A binder for this site on a bacterial VapC family toxin, from a type II toxin-antitoxin system, faces a mixed surface. The helices present leucine, isoleucine and tyrosine close to glutamate and lysine, so covering the nonpolar groups means accommodating charged neighbors. All structures and binding outcomes here are computed rather than measured.

Target: MKTKRLLDSYAVLAYLNGEPAAEAVEQAMKDAEDSGSSLLMSEINIGEVYYILSRKRGPEKADYFFDTILKGLPIEGLPVDFSLILQASRLKAKYPLSYADCFAAAQAIRSEASILTGDPEFKAVEELVTIEWLA

Starting nanobody: DVQLVESGGGLVQPGGSLRLSCAASGFTFGTSVMGWFRQAPGKEREFIGSIFWINGKAFYAVSEKGRFTISRDNSKNTLYLQMNSLRPEDTAVYYCAAGPVLSEGDDFDYWGQGTLVTVSS

The two are predicted to dock like this:
Amino acid sequence: MKTKRLLDSYAVLAYLNGEPAAEAVEQAMKDAEDSGSSLLMSEINIGEVYYILSRKRGPEKADYFFDTILKGLPIEGLPVDFSLILQASRLKAKYPLSYADCFAAAQAIRSEASILTGDPEFKAVEELVTIEWLA
Amino acid sequence: DVQLVESGGGLVQPGGSLRLSCAASGFTFGTSVMGWFRQAPGKEREFIGSIFWINGKAFYAVSEKGRFTISRDNSKNTLYLQMNSLRPEDTAVYYCAAGPVLSEGDDFDYWGQGTLVTVSS
């Protein structure tokens, strides 16, 4: 049985930067490859990684992430429709999460996925969605 | 430390084929991408292509014309470059390189010492 797993921006940035948490993210990717599946990621959080990389490493690295890395690894980008925006907005109204984290949470709930993250903000929604804590 | 050792170079006739190997040792986290480069005499080092180690998916330089194939054997920690339809202009020292997932072009942390390929009648 495969439990769907969703990456937030924290997890992907840790992986790209080679932070200690990157090993757990790499293992999750190996598990997805072995099962013929993909890890999930909201397009909002993909955009978040893009602009962070662009600011810290330059636009060429951000383009490399978007055009090559994201497409070469077992990560499925989840699109954002208006019903998801409303779901994320309802979470933002009730919980102390950033708006971007609310999209990750809403996407995970919709997909019946756990969230793979080390961002402590997700403690606020542990009763709504399973969190797989990095480090 | 990651150490990379290329092998399989030599003299080959035009139209021939050759497979280069790159044996990696000391493999640790941070070597998620490996790639092949070449440097012809008097020319700048040229990127050929790279491979994601986790799944073996390769991507190639825009200028690559499909004669070369990158693959890997995870059980042997070995990267391969299969070169077909070789031409005299393929004569160069071929290098393998390794680095973290963001590595591209010349932006790799570890480099082998190279293996010479000569394509001549």

Numbering is sequential along each chain, with no antibody scheme, and every swap is in the binder.

The first step combines F52N, F59Y and E104V, and is strongly disfavored by the calculation. In the starting design, the binder's CDR2 lays Phe52 against target Thr68, Ile69, Gly72 and Leu73, and Phe59 against Tyr64 and Thr68. Its CDR3 residue Glu104 also touches Tyr64. The variant cannot be placed reliably, so its contacts are unknown.

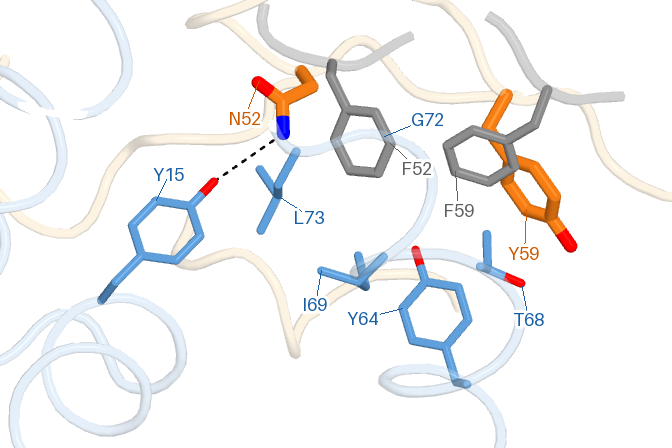
F52N and F59Y near target Tyr64, Thr68, Ile69 and Leu73, with old side chains gray, new ones orange and target residues blue. In every panel, a dashed line is a polar contact in that particular model; only those that persist from model to model count as bonds in the text.

Pairing F52N with L102I ranks far lower than the start, with no dependable pose. Leu102 in CDR3 originally rests on target Leu16 and Ile69, and its backbone hydrogen-bonds to Lys61. Isoleucine branches closer to the backbone, but any effect of that shape is confounded with losing the Phe52 ring.

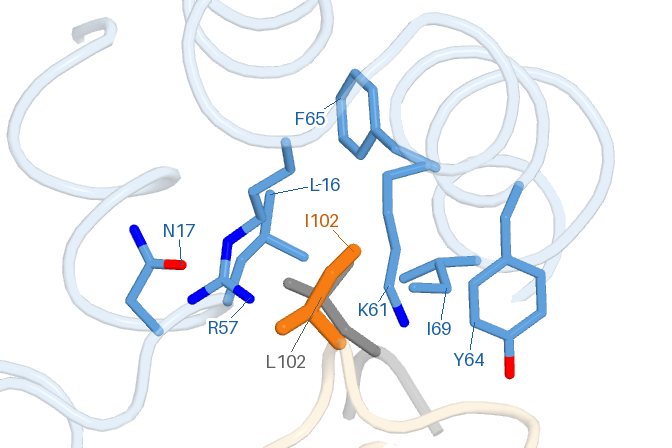
L102I among target Leu16, Lys61, Phe65 and Ile69.

I54P with S103N is expected to hurt badly. Binder Ile54 lies against target Glu26, Met29 and Lys30, while the backbone of binder Ser103 hydrogen-bonds to target Tyr64. Proline might distort CDR2, though the model settles on no complex that could show this.

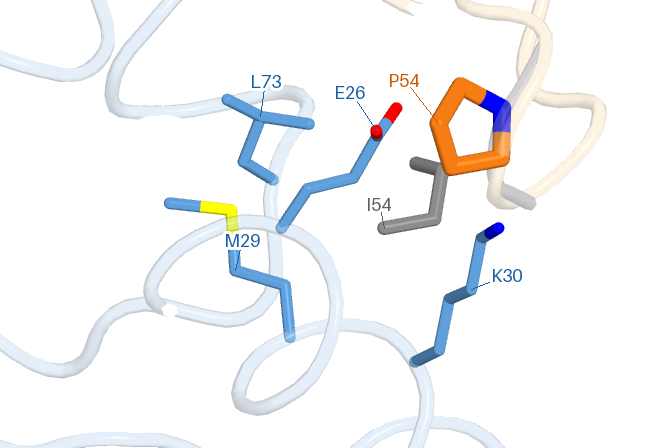
I54P laid onto the earlier pose, beside target Glu26, Met29 and Lys30.

With N55D and S103D, the nanobody is much less likely to bind, by the model, and its placement is uncertain. Binder Asn55 hydrogen-bonds to target Glu33 and the backbone of Gly72. Aspartate lacks the amide donor and could repel Glu33, although the second swap may also contribute.

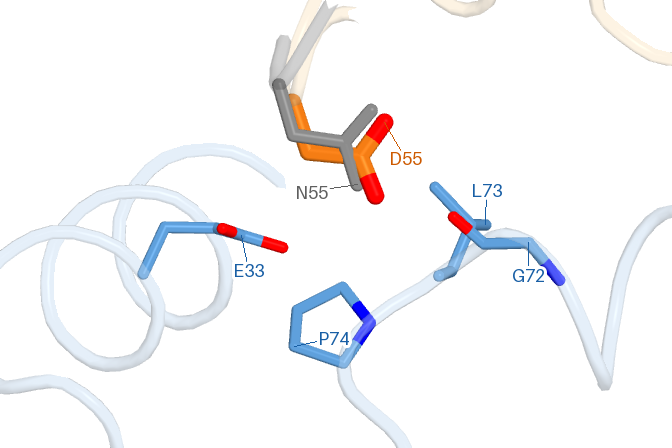
N55D overlaid on the earlier pose, near target Glu33 and Gly72.

F52Q alone ranks far lower and yields no trustworthy pose. Here one swap suffices. A flexible polar amide is probably a poor substitute for a ring against target Ile69 and Leu73, an inference that also fits both variants carrying F52N.

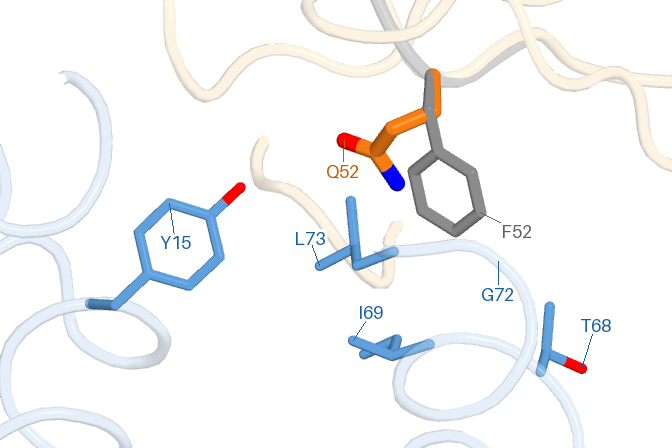
F52Q on the earlier pose, with target Thr68, Ile69, Gly72 and Leu73.

F29M leaves the ranking about the same, so the start remains the best design so far. In CDR1, Phe29 touches target Gly18 and Ala22, whereas methionine finds no lasting partner. The ring's contacts apparently contribute little.

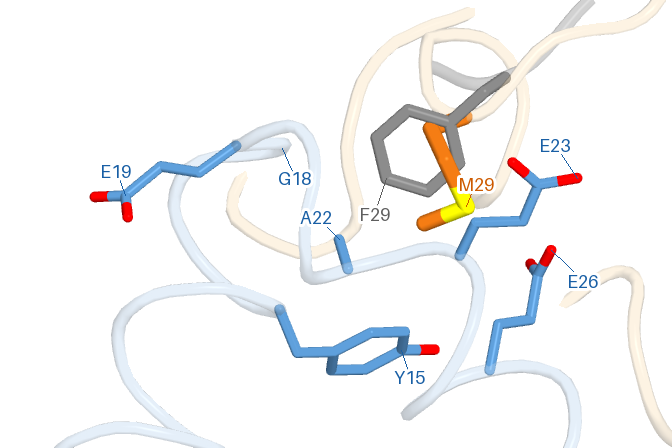
F29M near target Gly18 and Ala22.

Together, I54W, F59S and V101W are computed to be highly unfavorable. Binder Val101 sits against target Tyr15 and Leu16, where tryptophan may be too bulky. However, the step also enlarges binder residue 54 and removes the ring at 59, and no reliable structure emerges to separate these explanations.

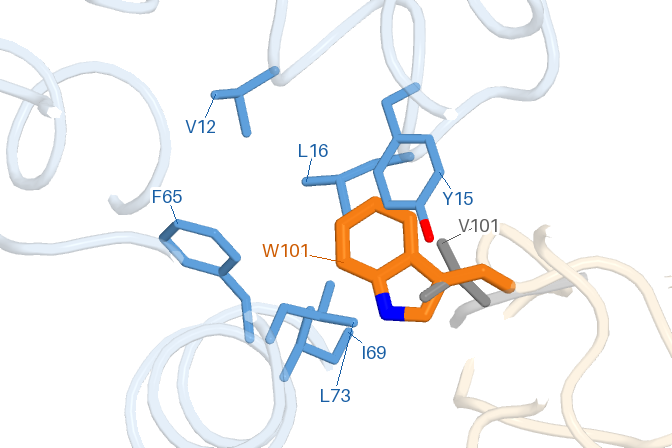
V101W superimposed on the earlier pose, among target Tyr15, Leu16, Phe65 and Ile69.

F29P with E104R ranks higher and becomes the best design so far. Binder Pro29 still touches target Gly18 but gives up Ala22, and binder Arg104 lies against target Tyr64 as glutamate did. These contacts do not explain the gain. A stiffer CDR1 and the reversed charge are both possible causes.

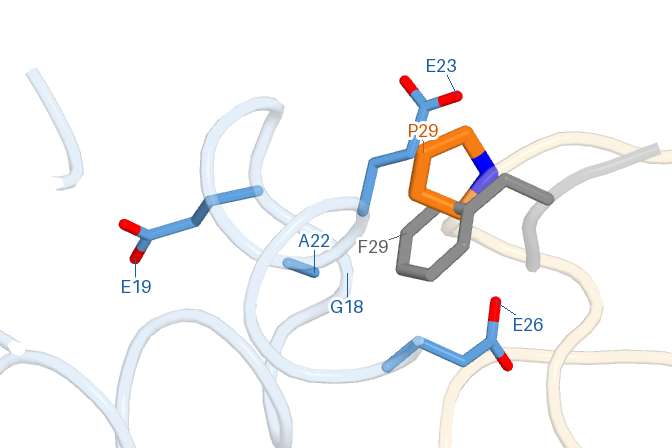
F29P beside target Gly18, Glu19 and Ala22.

Adding D107E is computed to be roughly neutral, and the swap is not kept. Either acid forms a salt bridge with target Lys61, suggesting some tolerance for side-chain length. Binder Leu102 also gains contact with target Phe65, without evident benefit.

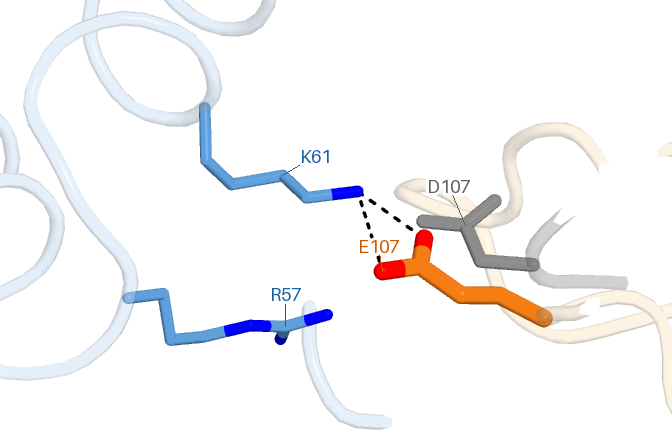
D107E with target Arg57 and Lys61.

S32R and V101Q together are heavily disfavored. Binder Ser32 hydrogen-bonds to target Glu26, while its arginine replacement holds no steady contact. Binder Gln101 stays against target Tyr15 and Leu16 and adds a hydrogen bond to Tyr15, but loses the contact that valine makes with Ile69 in this design. A new hydrogen bond need not repay what is surrendered, particularly if a polar group must shed water to form it.

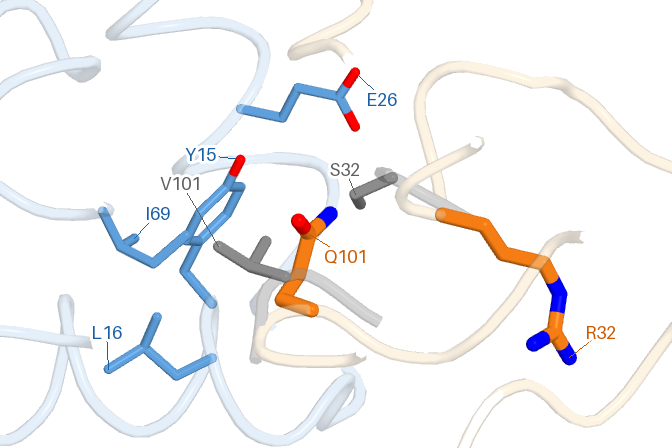
V101Q and S32R with target Tyr15, Leu16, Glu26 and Ile69.

L102R plus R104P ranks much lower. Binder Leu102 nestles against target Leu16, Leu53 and Lys61, but arginine there has no stable partner. Binder Pro104 only grazes target Lys61 and Tyr64, the pose shifts, and binder Asp107 loses its salt bridge. Either a charge at a largely nonpolar spot or a constrained backbone could unsettle CDR3.

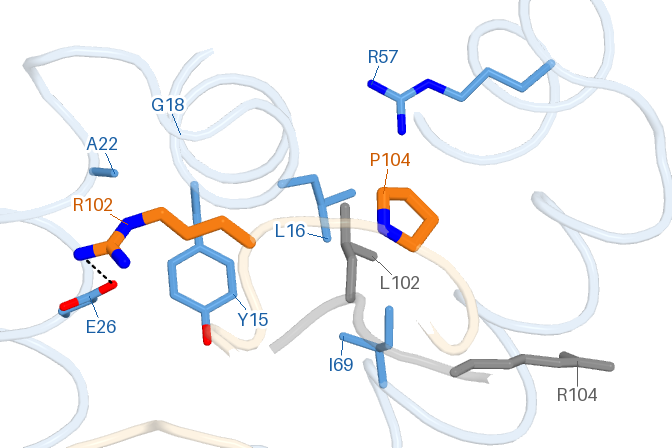
L102R and R104P, with the old binder laid onto the new pose, near target Leu16, Arg57 and Ile69.

The combination G30Y, F59Y and D107W makes binding far less likely, by the model, and leaves the pose unresolved. Beforehand, binder Gly30 just brushes target Gly18, and binder Phe59 covers target Thr68 and Gly72. Tryptophan cannot reproduce the salt bridge to target Lys61, a plausible cost, but the new tyrosines could matter too.

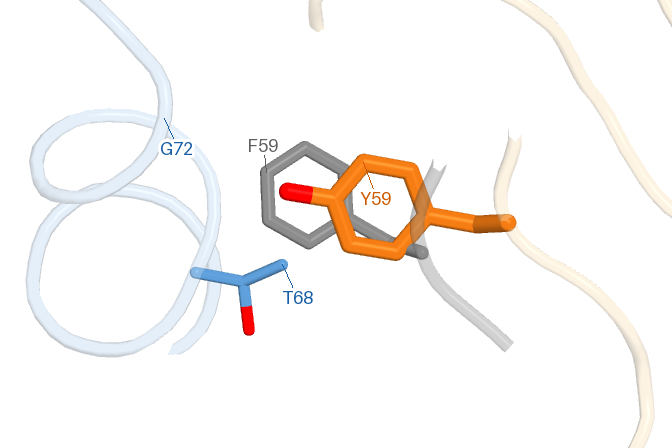
F59Y beside target Thr68 and Gly72.

I54F is favored by the calculation and is carried forward. The ring keeps isoleucine's contacts with target Glu26, Met29 and Lys30 and extends to Leu73 and Pro74. Elsewhere, binder Phe59 trades target Gly72 for Ile69, binder Leu102 gains target Phe65, and binder Asn55 loses its hydrogen bond to Gly72. Broader nonpolar packing probably outweighs these losses. Size alone is no safe guide, since tryptophan here belonged to a strongly disfavored combination.

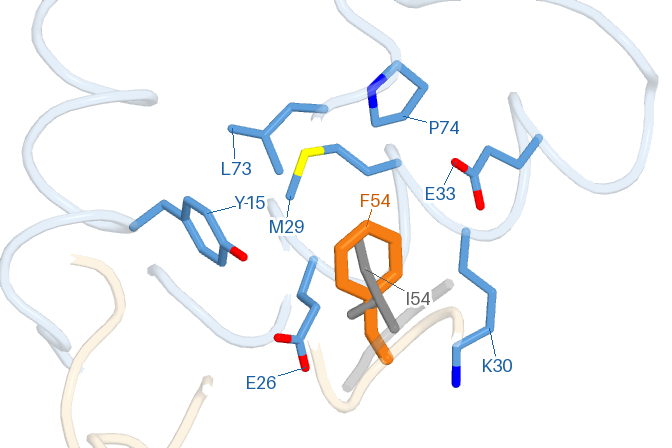
I54F among target Glu26, Met29, Lys30, Leu73 and Pro74.

W53T, P100N and D107E are jointly expected to help, and all are kept. Binder Pro100 scarcely reaches target Leu16, whereas asparagine hydrogen-bonds to its backbone. Binder Thr53 lightly touches target Glu26, where tryptophan had no persistent contact. Binder Glu107 preserves the salt bridge, and binder Ser32 gains packing against target Tyr15. Since D107E alone was neutral earlier, the other swaps are likelier contributors, but neither is isolated.

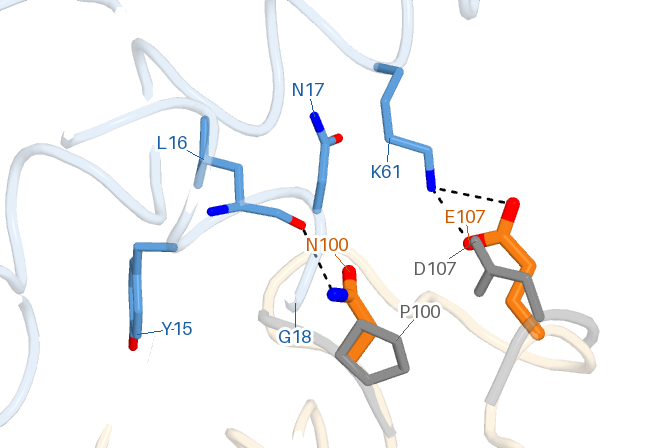
P100N and D107E with target Tyr15, Leu16 and Lys61.

N100V, V101K and R104Q together rank far below the best design so far. In the binder, Val100 loses the hydrogen bond to target Leu16, Lys101 leaves target Tyr15, Leu16 and Ile69 for Asn17, and Gln104 gives up target Tyr64 and merely skims Arg57. Binder Leu102 gains a backbone hydrogen bond to Leu16 but loses target Lys61, and binder Ser32 no longer bonds to target Glu26. As with glutamine, a polar group at 101 may suit the nonpolar patch poorly.

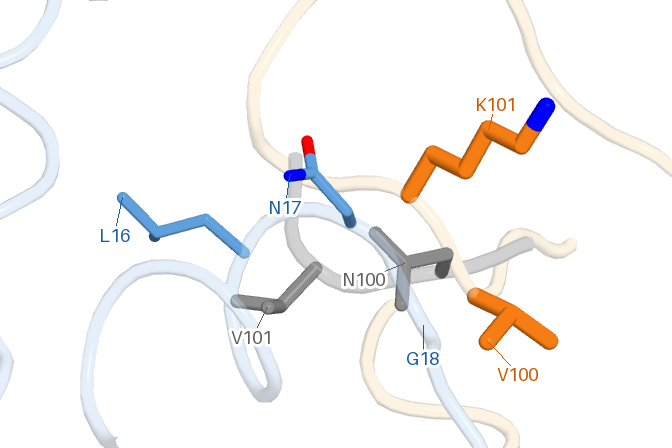
V101K and N100V, with the old binder laid onto the new pose, near target Leu16, Asn17 and Gly18.

The best design overall carries F29P, W53T, I54F, P100N, E104R and D107E. It ranks far higher than the start, and its interface is predicted with confidence.

Final nanobody: DVQLVESGGGLVQPGGSLRLSCAASGFTPGTSVMGWFRQAPGKEREFIGSIFTFNGKAFYAVSEKGRFTISRDNSKNTLYLQMNSLRPEDTAVYYCAAGNVLSRGDEFDYWGQGTLVTVSS

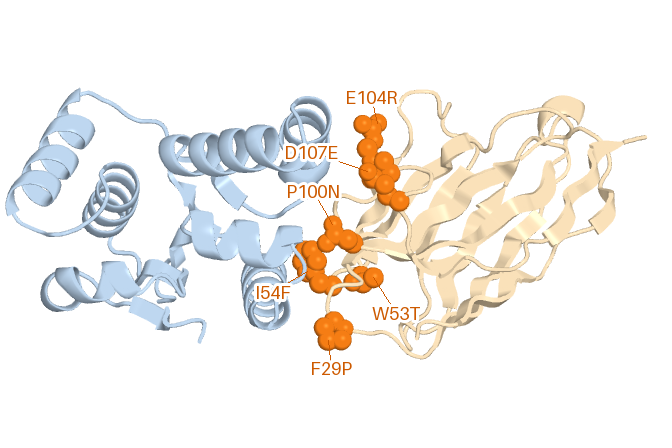
The final complex, with the target pale blue, the binder pale orange and side chains that differ from the start as orange spheres.

The predictions favor a nonpolar center bordered by polar partners. In the binder's CDR2, that means phenylalanine at 52 against target Ile69 and Leu73, and at 54 spanning target Met29 to Pro74. Single swaps support both choices. Less direct evidence favors binder Phe59 over target Thr68, and aliphatic Val101 and Leu102 around target Leu16.

At the edges, the favored design pairs binder Ser32, Asn55 and Asn100 through hydrogen bonds with target Glu26, Glu33 and the Leu16 backbone, respectively. Binder Arg104 rests on target Tyr64, and either acid at 107 meets target Lys61. The predictions argue against a polar amide at binder position 52 and, from combined swaps only, against polar or very bulky residues at 101, arginine at 102, aspartate at 55 and loss of the acid at 107.